The target is a bacterial ferric uptake regulation protein.

Target sequence: MDYHQQLIENGLSATSSRVAIYKFVHEHNTGITAEEIYVLSQKKNLKISLATTYRVLAEFENRKLVKRAVLGKSNRGIYTPASNKINLNIINTKTGKSLPYDYDEKIEELLENLLKNIDEEVLNIEVNLYK

Starting nanobody, numbered sequentially rather than by an antibody scheme: QVQLQESGGGLVQAGGSLRLSCAASGRTFSIYFMGWFRQAPGKEREFVAAVGPSVEITYNADSVKGRFTISRDNAKNTVSLQMNSLKPEDTAVYYCAALVGDPFLGGFEQYWGQGTQVTVSS

Folding the sequences together gives this model.
């Protein structure tokens, strides 16, 4: 996976901070919060501030490189890679963790059949189940 | 506004143990990521450990893995750091931190305590 090239192709310079944050989102593709990215960066001795983490994630969301779901009352965001075309996740509102619902072909077919009943071009489907 | 106050620092012999505590006041404690950082003389502040809103999800720096255990008590608004098998390299000022984000408003806050000194003699 060439994250450096992907950032350049989407109009962003591939700074070390951007590459690292983008990589963290992809390595935790079931969902990750800005605070978790910050803590992981500190654990790896990367000098990325919390402010930079939020700014970069906002840049990525604006360029559709990542997707953001809101965690219940906290209004915190959980981020996933934008490359997923159909996302079905169970989000634990107490922990902020997101677990992908199994890659069940029957569920995928159900969602694809839903798209056939929608007379529009649908670029992405996100289903977030909050527990 | 979040205010943080550390306690439990002191002088201890190598191989010994200390328990640091951090009392939080202000906004709802239970939704914060809480952590401990430390700063030795002449060095930059470094990450030690963190615990998320769920008390079961913790993170530790590699240098303290297996020796330090972070925990939180949401009923008492405290976060603690149990430090075992202390080494002279652990000598530092230890800071409690709270991480609060508000991405809807485009802001974030990072709150720090005053710090507590831990000195490990050989």
């Amino acid at each position: 996976m060439d994250y450096h090239q992907q950032l350049i192709e989407n109009g962003l310079s591939a700074t070390s901070s951007r590459v690292a944050i983008y990589k963290f989102v992809h390595e935790h593709n079931t969902g990750i919060t800005a605070e978790e990215i910050y803590v992981l960066s500190q654990k790896k001795n990367l000098k990325i501030s919390l402010a930079t983490t939020y700014r970069v994630l906002a840049e990525f969301e604006n360029r559709k490189l990542v997707k953001r779901a809101v965690l219940g009352k906290s209004n915190r965001g959980i981020y996933t890679p934008a490359s997923n075309k159909i996302n079905l996740n169970i989000i634990n509102t107490k922990t902020g963790k997101s677990l992908p619902y199994d890659y069940d072909e029957k569920i995928e077919e159900l969602l694809e059949n839903l798209l056939k009943n929608i007379d529009e071009e649908v670029l992405n489907i996100e289903v977030n189940l909050y527990k | 506004q979040v205010q943080l106050q550390e306690s439990g620092g002191g002088l201890v012999q190598a191989g010994g143990s200390l328990r640091l505590s951090c009392a939080a006041s202000g906004r709802t404690f239970s939704i914060y990521f809480m952590g401990w950082f430390r700063q030795a003389p002449g060095k930059e502040r470094e990450f030690v450990a963190a615990v998320g809103p769920s008390v079961e999800i913790t993170y530790n720096a590699d240098s303290v893995k297996g020796r330090f255990t972070i925990s939180r008590d949401n009923a008492k608004n405290t976060v603690s750091l149990q430090m075992n098998s202390l080494k002279p390299e652990d000598t530092a000022v230890y800071y409690c931190a709270a991480l609060v984000g508000d991405p809807f408003l485009g802001g974030f806050e990072q709150y720090w305590g005053q710090g507590t000194q831990v000195t490990v003699s050989s």

Every structure and outcome here is a model's prediction, and none has been checked in the lab.

## Trial 1: Positions 33 and 50

What happens if the nanobody changes phenylalanine 33 to proline and alanine 50 to leucine? Phe33, in CDR1, rests against the target's Glu35, Glu36 and Val39, while Ala50, in CDR2, also touches Val39.

Prediction: The variant is less likely to bind, and the model cannot place it reliably. Proline may distort the loop, or leucine may crowd Val39. The starting design remains the baseline.

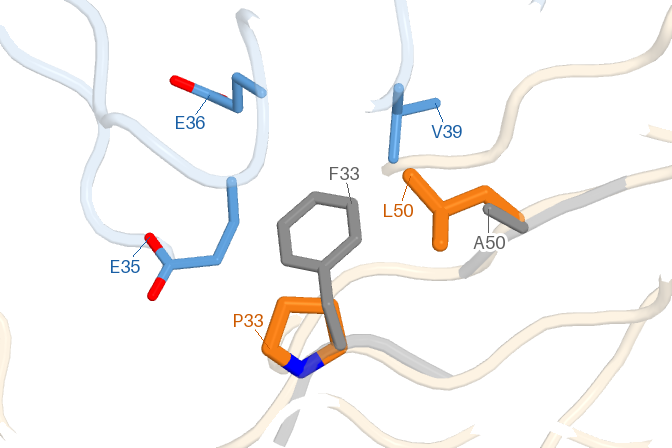
Phenylalanine 33 to proline and alanine 50 to leucine, overlaid on the earlier pose, with old side chains gray, new ones orange and the target's Glu35, Glu36 and Val39 blue. Each close-up shows one of several predicted models, with close polar atoms joined by dashes; the text follows the consensus of the predictions, so the two can differ.

## Trial 2: Positions 33 and 103

What about phenylalanine 33 to methionine, with proline 103 to alanine? Phe33 covers the same patch as before, and Pro103, in CDR3, grazes the target's Arg68 and Asn75.

Prediction: Binding is more likely, and this becomes the baseline. Met33 keeps the old contacts. Ala103 touches the target's Val70 and uses its backbone to hydrogen-bond with Arg68 and the Asn75 backbone. Replacing proline frees a backbone NH, which may help, though either mutation could contribute.

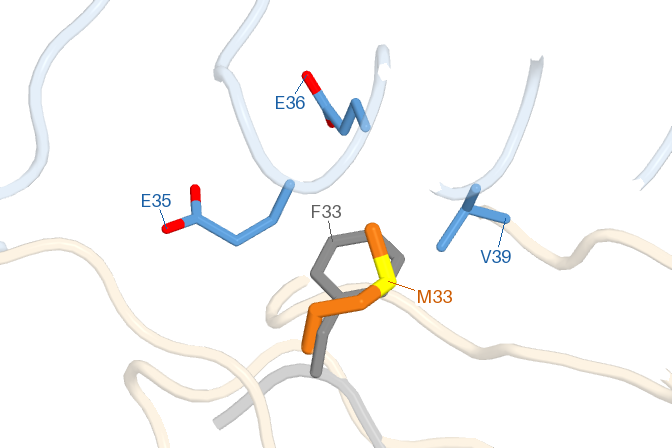
Phenylalanine 33 to methionine, beside the target's Glu35, Glu36 and Val39.

## Trial 3: Positions 59 and 108

How does the nanobody fare with tyrosine 59 to methionine and phenylalanine 108 to lysine? Tyr59, in CDR2, lies against the target's Val39 and Leu40. Phe108, in CDR3, meets its Leu50, Ala51 and Tyr54.

Prediction: It is far less likely to bind, with no dependable pose, so the baseline stands. Both rings leave greasy surfaces, and lysine's charge seems a poor replacement there.

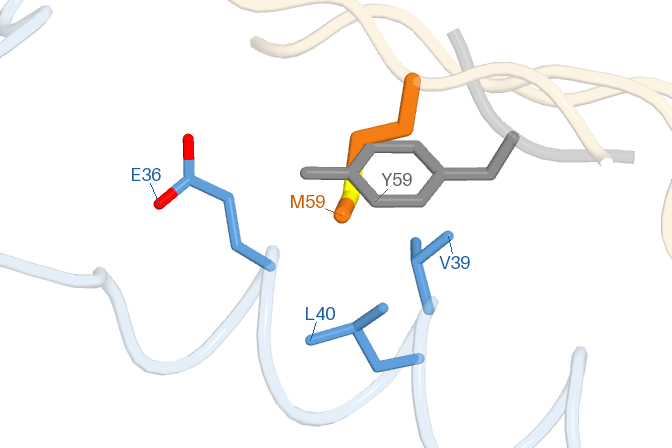
Tyrosine 59 to methionine, near the target's Glu36, Val39 and Leu40.

## Trial 4: Position 53

What does proline 53 to tryptophan do? This CDR2 proline contacts only the target's Arg76.

Prediction: The model finds binding more likely, and Trp53 joins the baseline. It keeps Arg76 and also reaches the target's Thr33, Glu35 and Glu36. The broad ring probably covers surface that proline could not reach.

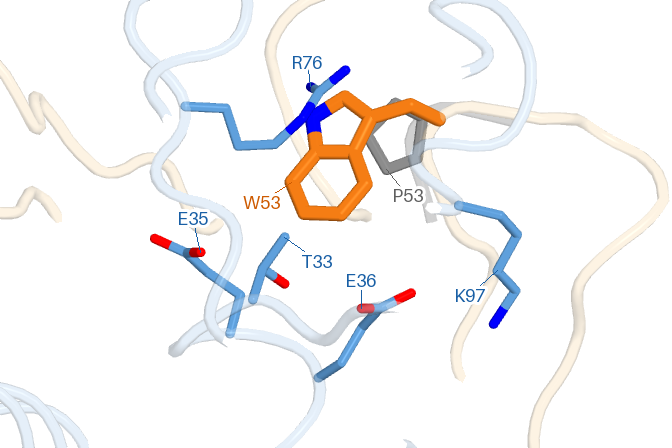
Proline 53 to tryptophan, among the target's Thr33, Glu35, Glu36 and Arg76.

## Trial 5: Position 108

What follows from phenylalanine 108 to valine? The ring sits against the target's Leu50, Ala51 and Tyr54.

Prediction: Binding becomes much less likely, and the baseline keeps Phe108. Valine loses Ala51. The nanobody's Gly101 gains a hydrogen bond to the target's Tyr54, but its Phe37 leaves Tyr38 and its Ala103 loses the backbone bond to Asn75. Being hydrophobic is apparently not enough here without bulk.

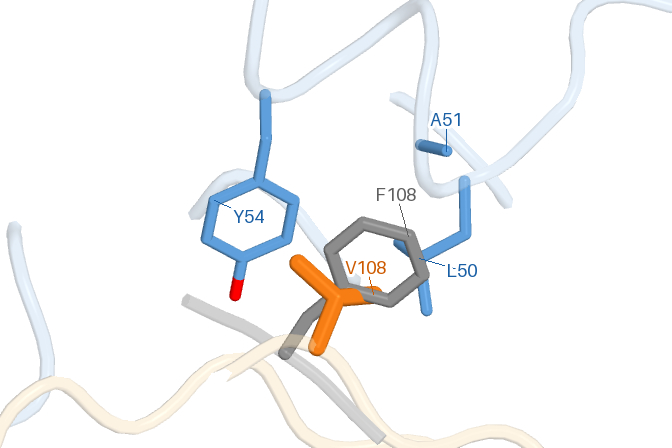
Phenylalanine 108 to valine, facing the target's Leu50, Ala51 and Tyr54.

## Trial 6: Positions 100 and 101

How about valine 100 to arginine and glycine 101 to threonine, both in CDR3? Val100 brushes the target's Glu35 and Tyr54, and the Gly101 backbone hydrogen-bonds to Glu35.

Prediction: This pair is more likely to bind and becomes the baseline. Arg100 hydrogen-bonds to the target's Ser74 backbone. Thr101 keeps the backbone bond, adds a side-chain bond to Glu35, and nestles against Leu50 and Tyr54. Threonine's hydroxyl and methyl seem to suit this mixed surface, though the mutations' effects cannot be separated.

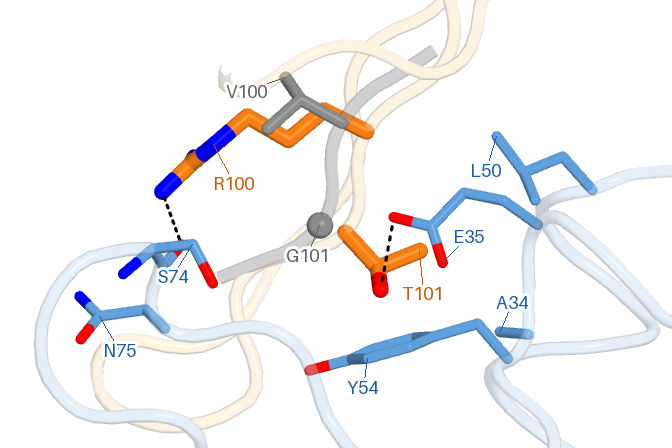
Valine 100 to arginine and glycine 101 to threonine, with the target's Glu35, Leu50, Tyr54 and Ser74.

## Trial 7: Position 54

Does serine 54 to alanine matter? This CDR2 serine only skims the target's Lys94.

Prediction: Binding is about as likely as before, and the baseline is unchanged. Alanine makes no lasting contact, suggesting that the hydroxyl contributes little.

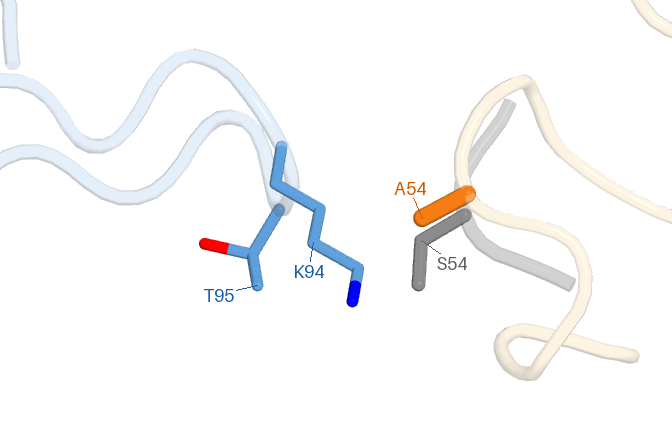
Serine 54 to alanine, near the target's Lys94 and Thr95.

## Trial 8: Positions 33 and 54

What if the mutations are methionine 33 to glutamate and serine 54 to methionine? Met33 lies on the target's Glu35, Glu36 and Val39, while Ser54 sits at the fringe by Lys94.

Prediction: The variant is far less likely to bind and is dropped. No convincing pose emerges. Repulsion between the new glutamate and the target's glutamates is plausible, though Met54 may share the blame.

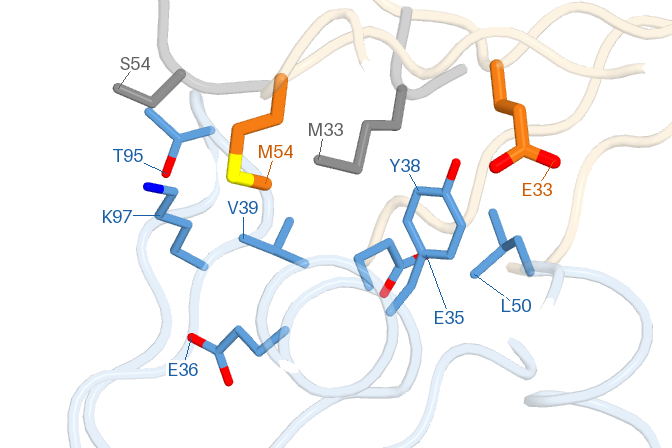
Methionine 33 to glutamate and serine 54 to methionine, with the target's Glu35, Glu36, Val39 and Thr95.

## Trial 9: Positions 50 and 104

What comes of alanine 50 to leucine with phenylalanine 104 to glutamate? Ala50 touches the target's Val39, and Phe104, in CDR3, leans on its Asn75.

Prediction: The chance of binding falls sharply, so the baseline holds. The model cannot settle on a pose. Leucine may be too large, or glutamate a poor substitute for the ring.

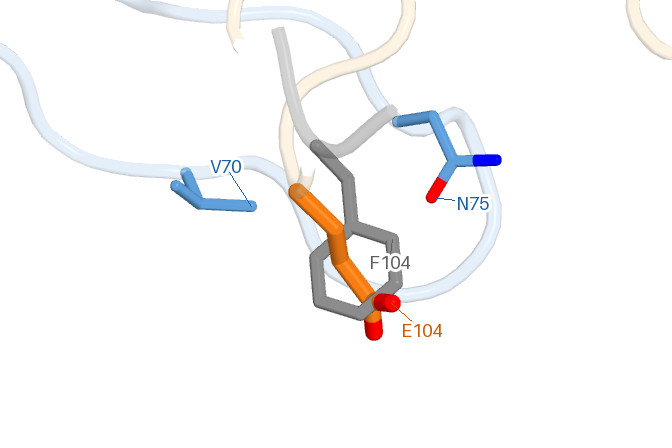
Phenylalanine 104 to glutamate, beside the target's Val70 and Asn75.

## Trial 10: Position 50

And alanine 50 to proline, alone? Alanine's methyl group meets the target's Val39.

Prediction: Binding is much less likely, with no reliable pose, and Ala50 stays. Proline may disrupt the nanobody's strand here. Together with the leucine variants, this suggests a snug site with little tolerance for a new shape.

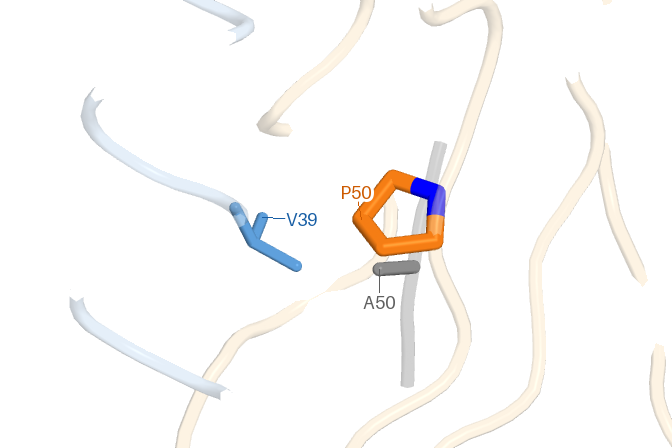
Alanine 50 to proline, opposite the target's Val39.

## Trial 11: Positions 99 and 104

How do leucine 99 to histidine and phenylalanine 104 to asparagine play out? Leu99, in CDR3, contacts the target's Glu35 and Tyr38, and Phe104 its Asn75.

Prediction: The design is less likely to bind and is set aside. His99 keeps its neighbors, and Asn104 even adds a hydrogen bond to Asn75. However, the nanobody's Glu44 loses its salt bridge to Lys47, and its Tyr59 a hydrogen bond to Glu36. These distant losses may outweigh the local gain.

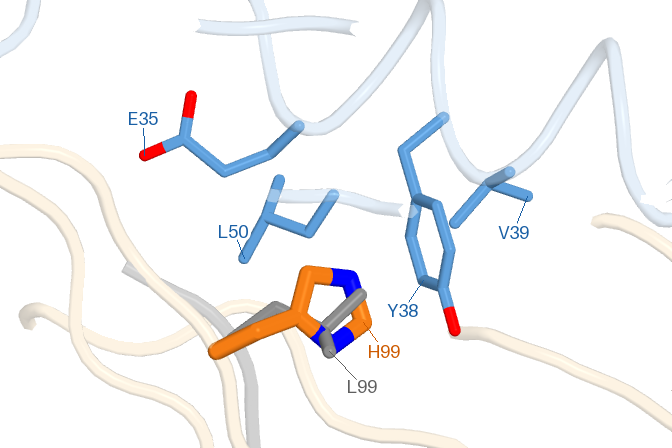
Leucine 99 to histidine, near the target's Glu35 and Tyr38.

## Trial 12: Positions 101 and 104

What about threonine 101 to arginine and phenylalanine 104 to leucine? Thr101 hydrogen-bonds to the target's Glu35 and touches Leu50 and Tyr54, while Phe104 rests on Asn75.

Prediction: The model rates binding far less likely, leaving the baseline intact. Leu104 keeps Asn75 and reaches Val70, but Arg101 gives up Leu50 and the side-chain bond to Glu35, forming no salt bridge in return. Arginine may be too long for this spot, although leucine could also contribute.

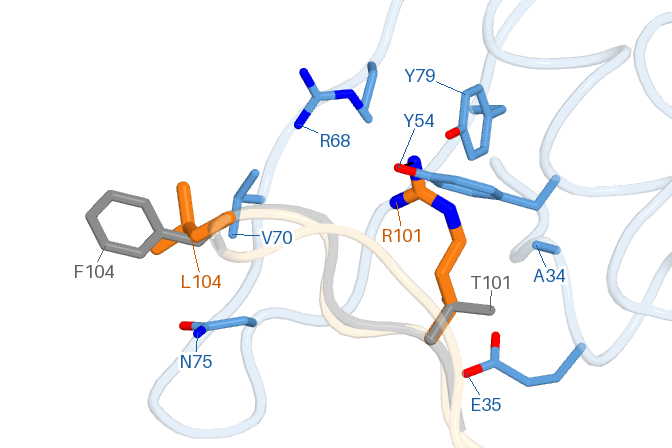
Threonine 101 to arginine and phenylalanine 104 to leucine, with the target's Glu35, Tyr54, Val70 and Asn75.

## Trial 13: Position 105

What is the effect of leucine 105 to alanine? This CDR3 leucine makes glancing contact with the target's Asn75.

Prediction: The likelihood of binding hardly moves, and the baseline keeps leucine. Alanine has no steady partner, so the original contact probably matters little.

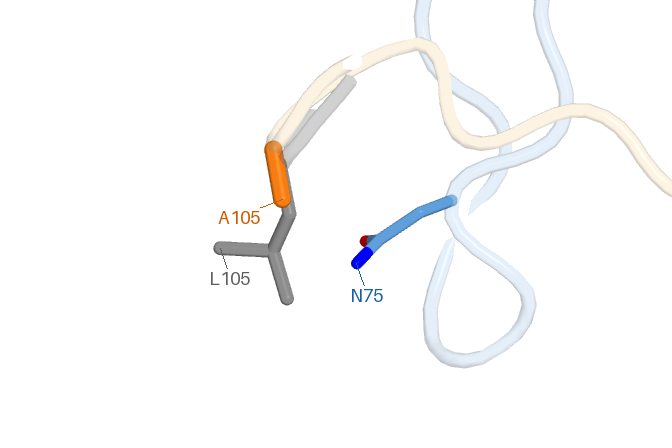
Leucine 105 to alanine, near the target's Asn75.

## Trial 14: Positions 100 and 105

What happens with arginine 100 to glycine and leucine 105 to phenylalanine? Arg100 hydrogen-bonds to the target's Ser74 backbone, and Leu105 grazes Asn75.

Prediction: Binding is far less likely, and neither mutation is kept. Phe105 finds no stable contact. Gly100 trades Ser74 for a backbone bond to the target's Tyr54, while neighboring Thr101 loses its hold on Glu35. Glycine's flexibility may let the loop slip.

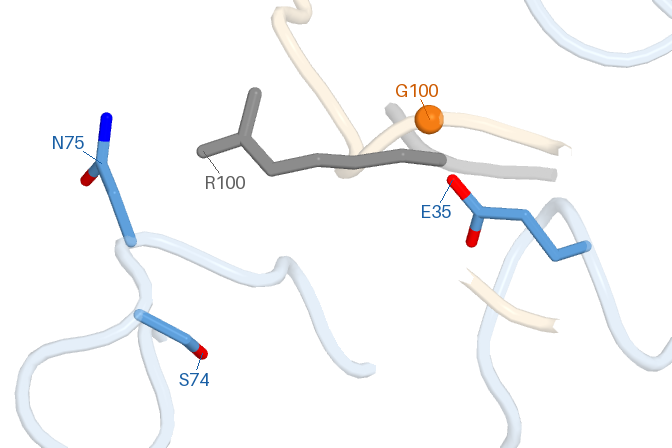
Arginine 100 to glycine, with the target's Glu35, Ser74 and Asn75.

## Trial 15: Positions 59 and 103

How does tyrosine 59 to methionine fare alongside alanine 103 to aspartate? Tyr59 hydrogen-bonds to the target's Glu36 and touches Val39 and Leu40. Ala103 contacts Val70 and makes backbone bonds to Arg68 and Asn75.

Prediction: This variant is much less likely to bind, and the baseline stays. Met59 keeps its neighbors but loses the hydrogen bond. Asp103 gains a salt bridge to Arg68 while losing Val70 and the backbone bonds. The new charge pair apparently cannot repay the combined losses.

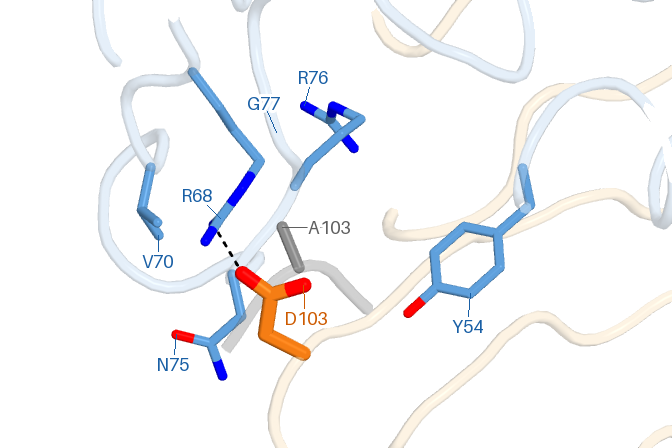
Alanine 103 to aspartate, among the target's Arg68, Val70 and Asn75.

## What the target wants

The best design comes from trial 6 and carries Met33, Trp53, Arg100, Thr101 and Ala103. By the model, it is far more likely to bind than the start.

Final sequence: QVQLQESGGGLVQAGGSLRLSCAASGRTFSIYMMGWFRQAPGKEREFVAAVGWSVEITYNADSVKGRFTISRDNAKNTVSLQMNSLKPEDTAVYYCAALRTDAFLGGFEQYWGQGTQVTVSS

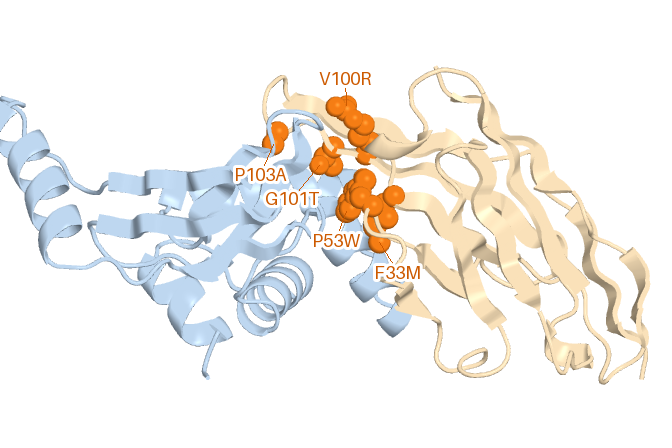
The final complex, with the target pale blue, the nanobody pale orange and the mutated side chains as orange spheres.

Along the target's helix from Glu35 to Lys43, the predictions favor uncharged cover: methionine at nanobody position 33, a small alanine at 50, a broad tryptophan at 53, tyrosine at 59 and leucine at 99. Framework Phe37 and Phe47 add packing, while Glu44 and Asp62 pair with the target's Lys47 and Lys43, though these four were never varied.

In CDR3, the model prefers a bulky ring at 108 against the target's Leu50 and Ala51, and a compact hydrogen-bonding threonine at 101 for Glu35. Arg100, Ala103 and Phe104 engage the target's Ser74, Arg68 and Asn75, with backbone hydrogen bonds playing a prominent part. Nanobody positions 54 and 105 tolerate alanine.

The predictions argue most directly against proline at 50 and valine at 108. Paired mutations also caution against leucine at 50, proline or glutamate at 33, glycine at 100, methionine at 59, replacing Phe104, and charge at 101, 103 or 108.